Mutating a nanobody against a lipocalin-like protein

The target is a lipocalin-like domain-containing protein from Bacteroidota: MNNKIRITIFVVVLFTFSVYNVNAQTVDKDDLIKKWYLDTYKIGVEKYPPSKKEKNDYILFKKDMTFISMSEGKKESGVWMLNTNGNYIMMTDDKREKVKAYIRTLTPEVLALCFDIKEIREVEICYKSNL

The starting nanobody, numbered sequentially along its chain, is: QVQLVESVGGLVQPGDSLRLSCAASGPLFSISTIAWFRQVPGKEREFVSHITFKGSTNYADSVEGRFTISRDSAKRTVYLQMNTLAPEDTAAYYCAAPEPGSGGEENAREMDSWGQGTLVTVSS

The predicted pose of the binder on its target:
């Protein structure tokens, strides 16, 4: 086989693999099950650090479909469900209040959420994990 | 940047109530802490209260139980409800916002933006 055939096959595979990965990428709940530390707020293209009170903020998604949220030194807990069709997490706190958290990015190291809350709907909240 | 404008203050009697408002503009309001400070002439600005965008509040000991800070994000406004006013509450009141990510949000030196100030006078 000559090098021209190998190059053509490789390029086709890369192109289809890239298209396949973009179109077939779905969120799996197992990818969410870890502790996510608050890292950055993003508004449009601009990034802002958390405040001093938020330096230890996190969300822990657990396998039993419960969560713990640390927010400005205050723990809250509740239940979570993943909606793969809408690409969001439904979070219900211990006061039975529900919020949708739309997933913008999910990698092993990064979780970016937009909460469907009037005050912060425009804000992308970026979390980091320790692998 | 957050741009801040206080409501008009006033002259009141001891024991009266007064509500100040701080109108905020700019794209950073959604993630900003808004604080109230006050200043008596010849003295440094004194922390009064703050509210984070997540709703967490804190108060100086001198006003705790008498003053209430609140936030209406739809109106982009922070309020300071001042009850049981006394002559020692006479001051120029300022709203302020720290730079995002700054430490010590009760420290005037860490504030990035300030309102113009408004005078509150409690008769003696």
């Amino acid at each position: 086989m000559n090098n021209k055939i190998r190059i053509t096959i490789f390029v086709v595979v890369l192109f289809t693999f890239s298209v396949y990965n973009v179109n077939a990428q779905t969120v799996d709940k197992d990818d969410l099950i870890k502790k996510w530390y608050l890292d950055t707020y993003k508004i449009g293209v601009e990034k802002y650090p958390p405040s001093k009170k938020e330096k230890n903020d996190y969300i822990l998604f657990k396998k039993d479909m419960t969560f713990i949220s640390m927010s400005e030194g205050k723990k809250e807990s509740g239940v979570w469900m993943l909606n793969t069709n809408g690409n969001y997490i439904m979070m219900t706190d211990d006061k039975r209040e529900k919020v949708k958290a739309y997933i913008r990015t999910l990698t092993p190291e990064v979780l970016a959420l937009c909460f469907d809350i009037k005050e912060i709907r425009e804000v992308e909240i970026c979390y980091k994990s320790n692998l | 940047q957050v741009q801040l404008v206080e409501s008009v203050g006033g002259l009141v009697q001891p024991g009266d109530s007064l509500r100040l408002s701080c109108a905020a503009s700019g794209p950073l309001f959604s993630i900003s802490t808004i604080a109230w400070f006050r200043q008596v002439p010849g003295k440094e600005r004194e922390f009064v209260s703050h509210i984070t965008f997540k709703g967490s509040t804190n108060y100086a000991d001198s006003v705790e139980g008498r003053f209430t800070i609140s936030r209406d994000s739809a109106k982009r406004t922070v309020y300071l409800q001042m009850n049981t006013l006394a002559p020692e509450d006479t001051a120029a009141y300022y709203c302020a916002a720290p730079e995002p990510g700054s430490g010590g949000e009760e420290n005037a030196r860490e504030m990035d933006s300030w309102g113009q100030g408004t005078l509150v006078t409690v008769s003696s």

All structures and effects on binding here are computed, not measured.

True or false: Ser30Glu with Ile31Arg would boost the binder's affinity? False; predicted affinity goes down. In the binder's CDR1 loop, Ser30 hydrogen-bonds to target Glu122, and Ile31 nestles against target Tyr41, Ile43, Tyr48 and Val123. The variant has no reliable bound structure. An acid near Glu122 or a charge in that hydrophobic patch could be responsible. The starting sequence remains the working design.

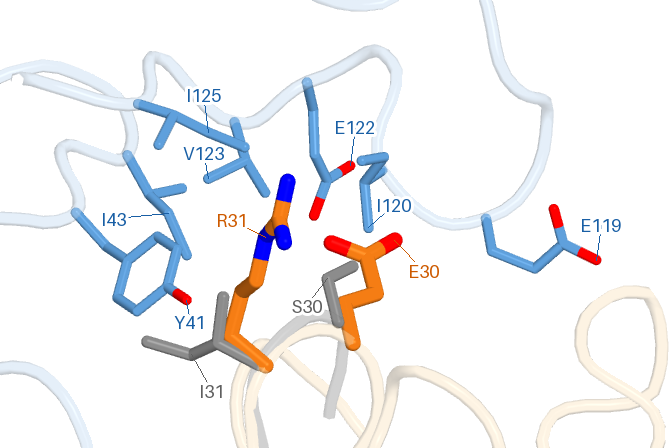
Ser30Glu and Ile31Arg on the earlier pose, with old side chains gray, new ones orange, and target residues including Tyr41, Ile43 and Glu122 blue. These views use one predicted model apiece and draw its polar contacts as dashes; a bond that most other predictions lack is treated as absent in the text.

What is the impact of Pro27Lys with Ser30Ala on binding strength? Predicted strength increases greatly. In CDR1, Pro27 only grazes target Ile43, whereas Lys27 forms a salt bridge with target Glu46. Ala30 gives up the hydrogen bond to Glu122 and lightly brushes target Glu119, Ile120 and Val123. Either mutation could supply the gain, and both enter the working design.

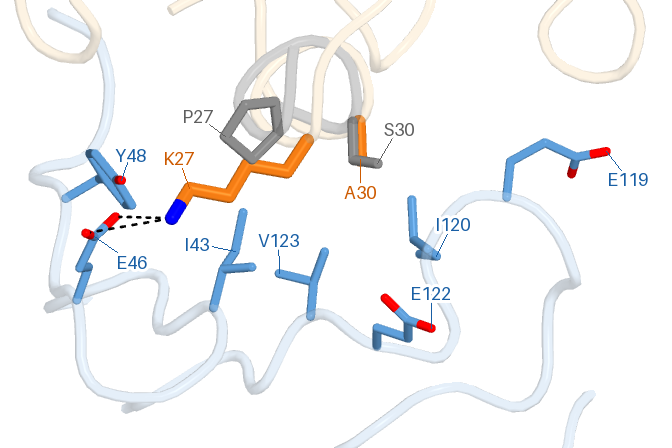
Pro27Lys and Ser30Ala, with target Ile43, Glu46, Ile120 and Glu122.

Is Gly101Met something we'd regret ordering? Probably; predicted binding gets much worse. Gly101, in CDR3, skims target Pro49, Pro50 and Ser51, and with methionine the binder cannot be placed reliably. Perhaps there is no room for a side chain, or the loop needs glycine's flexibility.

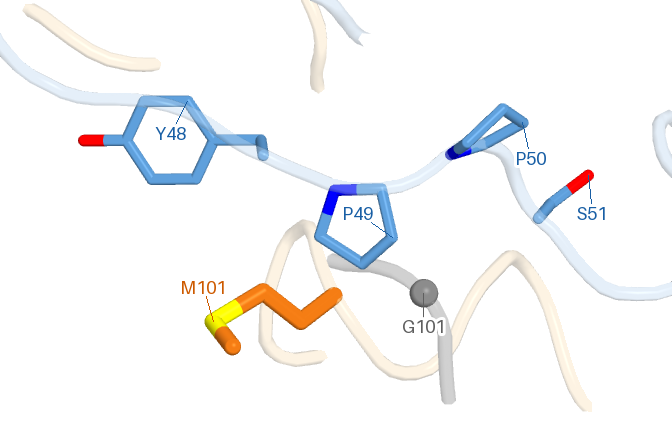
Gly101Met, with target Tyr48, Pro49, Pro50 and Ser51.

True or false: Leu28Phe with Pro100Trp would raise affinity? False; computed affinity falls steeply. Leu28 in CDR1 and Pro100 in CDR3 both rest against target Tyr48, and the variant yields no trustworthy complex. Larger rings may crowd that tyrosine, though we cannot separate the two mutations.

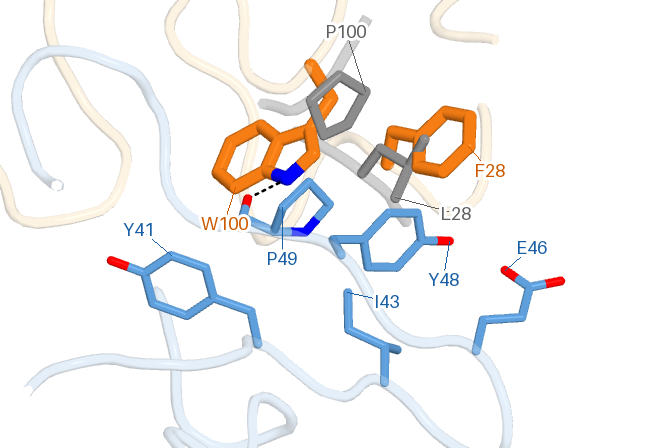
Leu28Phe and Pro100Trp, with target Tyr41, Ile43, Tyr48 and Pro49.

How do Lys27Pro and Leu28Ile together affect binding strength? It is predicted to stay about the same. Back as proline, position 27 trades the salt bridge for a faint touch on target Ile43, while Ile28 meets target Tyr48 as leucine does. This hints that the bridge is dispensable and Ala30 mattered earlier, although Ile28 could be masking a loss. The working design keeps Lys27 and Leu28.

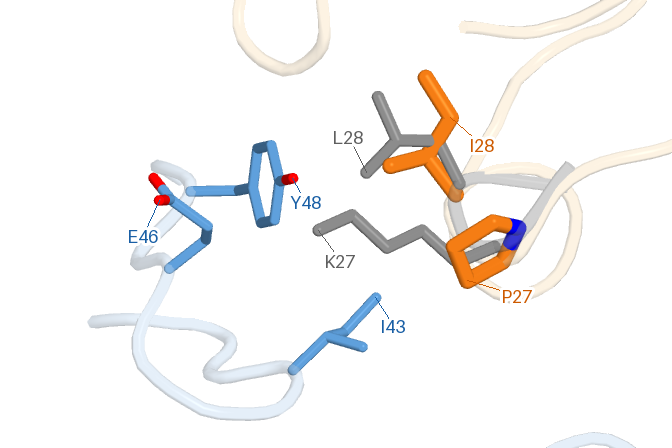
Lys27Pro and Leu28Ile, with target Ile43, Glu46 and Tyr48.

Would we regret ordering Phe53Ile? Probably; modelled binding is far weaker. Phe53, in CDR2, lies against target Tyr41, and isoleucine leaves the binder's placement uncertain. Both side chains are hydrophobic, so the flat aromatic ring is likely what suits this spot.

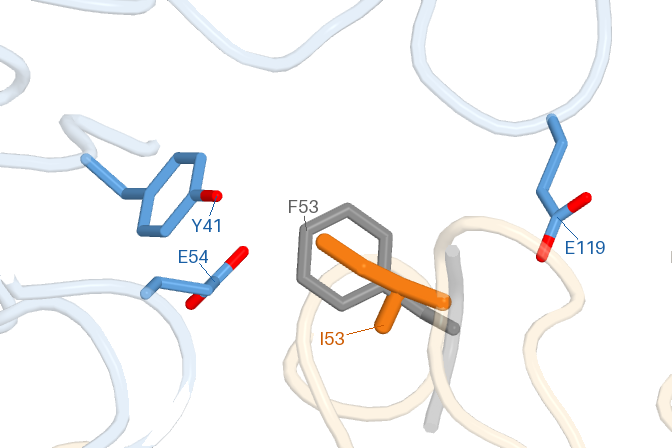
Phe53Ile, with target Tyr41, Glu54 and Glu119.

True or false: Lys27Tyr with Thr52His would boost affinity? False; expected affinity drops sharply. The pair replaces the lysine bridging to target Glu46 and a CDR2 threonine that touches and hydrogen-bonds to target Glu72. No dependable structure emerges to show what the new rings do, and either could be at fault.

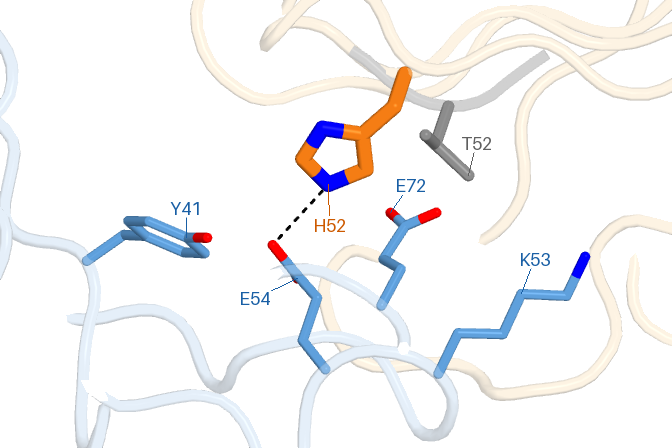
Thr52His, with target Tyr41, Lys53, Glu54 and Glu72.

What does Thr52Tyr alone do to binding strength? Predicted strength increases. Where threonine engages only target Glu72, tyrosine spreads across target Ser51, Glu54 and Glu72, hydrogen-bonding to Glu54. Elsewhere, binder His50 loses its hydrogen bond to target Lys53, and binder Lys54 stops leaning on Glu72. The broader contact of a ring with a polar tip apparently outweighs those losses, and Tyr52 joins the working design.

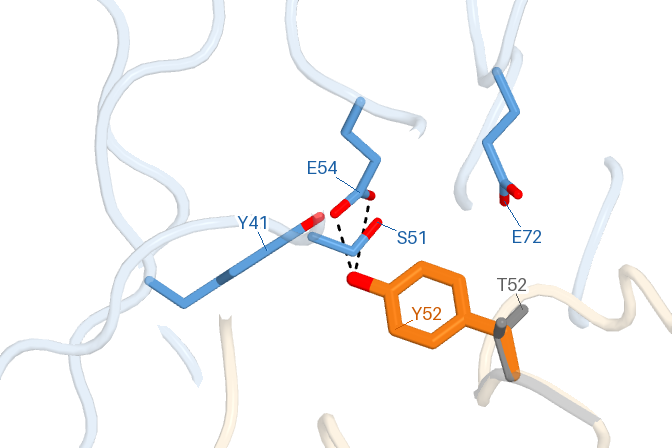
Thr52Tyr, with the old binder laid onto the new pose beside target Tyr41, Ser51, Glu54 and Glu72.

Is Lys27Leu an order we'd regret? Probably; computed binding gets worse. In the current complex Lys27 only brushes target Ile43, Glu46 and Tyr48, while leucine settles against Ile43, so the contacts do not explain the decline. A positive charge may help near an acidic surface even without a steady salt bridge, though the level result for proline alongside Ile28 urges caution.

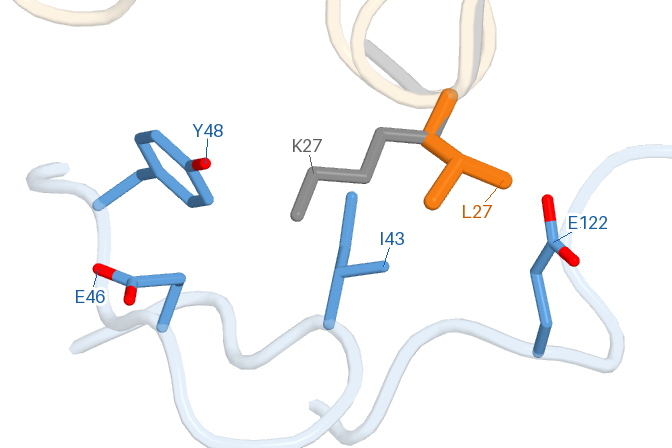
Lys27Leu, with target Ile43, Glu46, Tyr48 and Glu122.

True or false: Ser56Tyr would improve affinity? False; predicted affinity goes far down. Ser56, in CDR2, hydrogen-bonds to target Glu72, and the variant finds no convincing way to sit on the target. Tyrosine also has a hydroxyl, but probably holds it too far out to make the same bond.

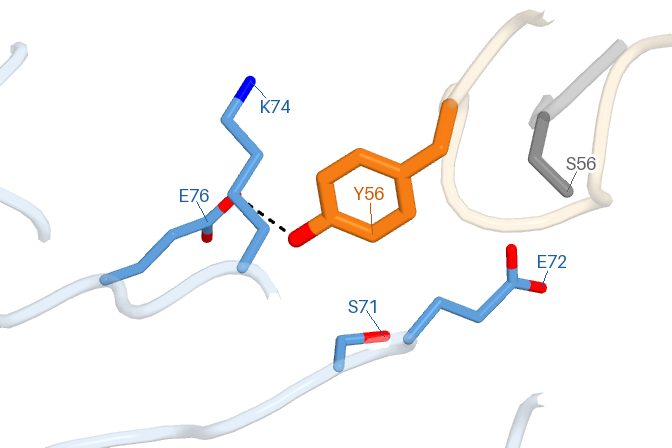
Ser56Tyr, with target Ser71, Glu72, Lys74 and Glu76.

What is the effect of Lys54Trp on binding strength? Modelled strength decreases greatly. The binder's Lys54, in CDR2, hydrogen-bonds to target Tyr41, lies along target Glu54, and forms salt bridges with both that glutamate and target Asp57. With tryptophan the complex becomes uncertain, plausibly because a bulky, neutral ring cannot satisfy two acids.

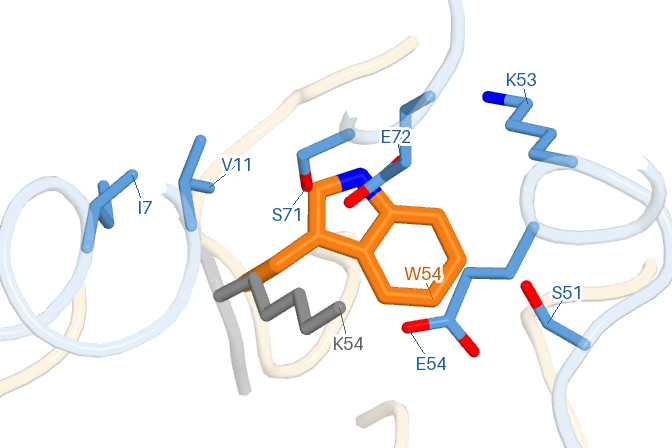
Lys54Trp laid onto the earlier pose, with target Ser51, Lys53, Glu54 and Glu72.

Would ordering Glu99Pro be a cause for regret? No, it improves predicted binding. Neither residue at this CDR3 position keeps up any contact with the target, so contacts offer no explanation. Proline may stiffen the loop in a useful shape, or losing a negative charge may ease the approach to an acidic site. The working design takes on Pro99.

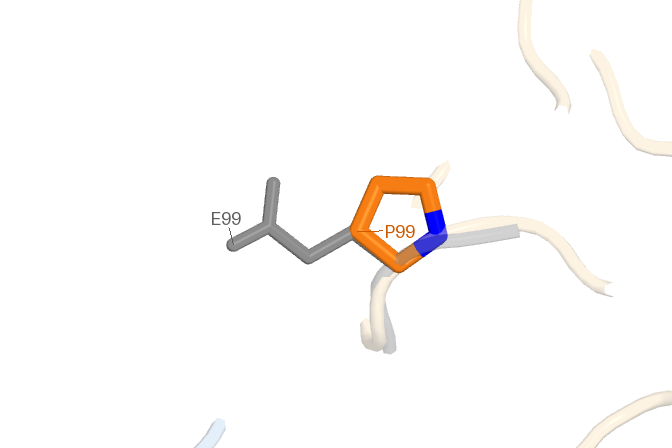
Glu99Pro, with no target residue near enough to draw.

True or false: Ile31Glu would increase affinity? False; computed affinity plunges. Ile31 still sits among target Tyr41, Ile43, Tyr48 and Val123, and glutamate gives no credible bound arrangement. Burying a charge there is probably costly, which also fits the earlier variant carrying arginine.

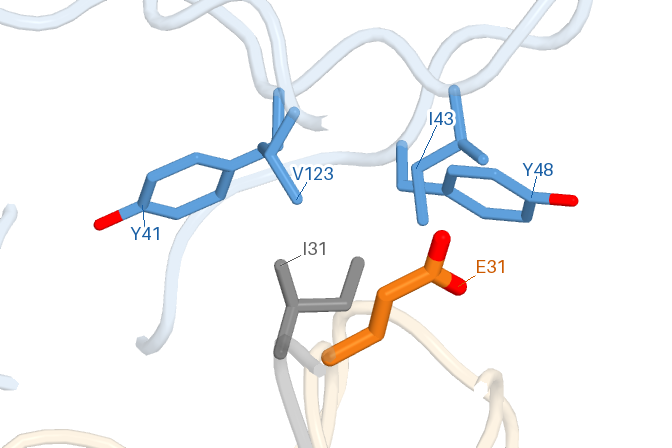
Ile31Glu laid onto the earlier pose, with target Tyr41, Ile43, Tyr48 and Val123.

How does binding strength respond to Ile31Leu with Ser56Glu? It is predicted to decrease greatly. The binder's position is again unresolved. Leucine may fit the hydrophobic patch less well than isoleucine, and glutamate may repel target Glu72, the partner of Ser56. Because they come together, we cannot say whether leucine alone would be tolerated.

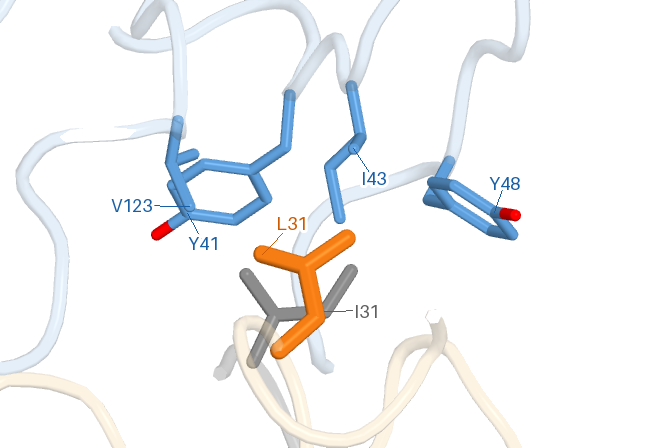
Ile31Leu, with target Tyr41, Ile43, Tyr48 and Val123.

Is Tyr52Ser something we'd regret ordering? Probably; expected binding gets worse. Serine hydrogen-bonds to target Glu72 but gives up tyrosine's broad packing and its bond to target Glu54. Binder Gly101 and Ser102 gain backbone hydrogen bonds with target Pro49 and Lys52, respectively, while binder Phe53 and Lys54 lose their packing against target Ile120 and Glu54. The new bonds seem not to repay the lost surface, so Tyr52 stays.

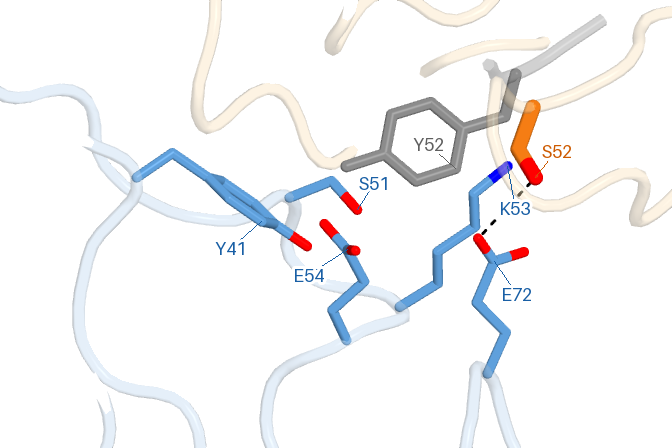
Tyr52Ser, with target Ser51, Lys53, Glu54 and Glu72.

The best design overall carries Pro27Lys, Ser30Ala, Thr52Tyr and Glu99Pro, and is predicted to bind far better than the start, with a confidently modelled interface: QVQLVESVGGLVQPGDSLRLSCAASGKLFAISTIAWFRQVPGKEREFVSHIYFKGSTNYADSVEGRFTISRDSAKRTVYLQMNTLAPEDTAAYYCAAPPPGSGGEENAREMDSWGQGTLVTVSS

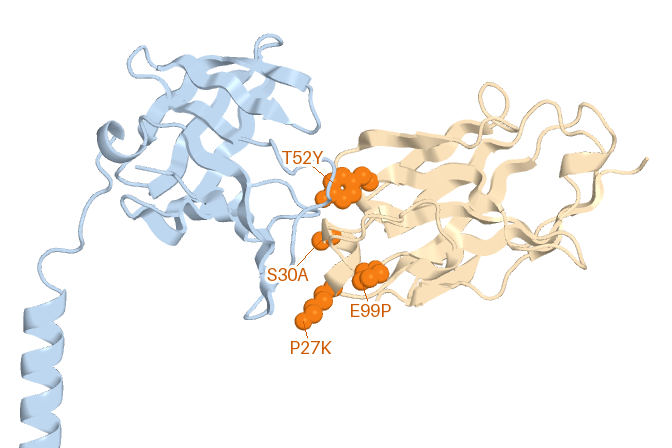
The final complex, with the target pale blue, the binder pale orange, and side chains that differ from the start as orange spheres.

So what does this target want from a binder? On its hydrophobic patch, the predictions favor closely fitted nonpolar side chains: binder Ile31 among target Tyr41, Ile43, Tyr48 and Val123, binder Leu28 and Pro100 against Tyr48, and the aromatic binder Phe53 against Tyr41 and Ile120. On its acidic patch they favor complementary CDR2 residues: a lysine at 54 for target Glu54 and Asp57, a tyrosine at 52 that both packs and hydrogen-bonds, and a small hydrogen-bond donor at 56 for target Glu72.

The predictions also favor proline at binder position 99, and Lys27 together with Ala30, although Lys27 ends up resting on target Ile43 without its salt bridge. They argue against a charge at 31, against replacing the ring at 53 or the lysine at 54, and against added bulk at 56, at 101, or at 28 and 100 together.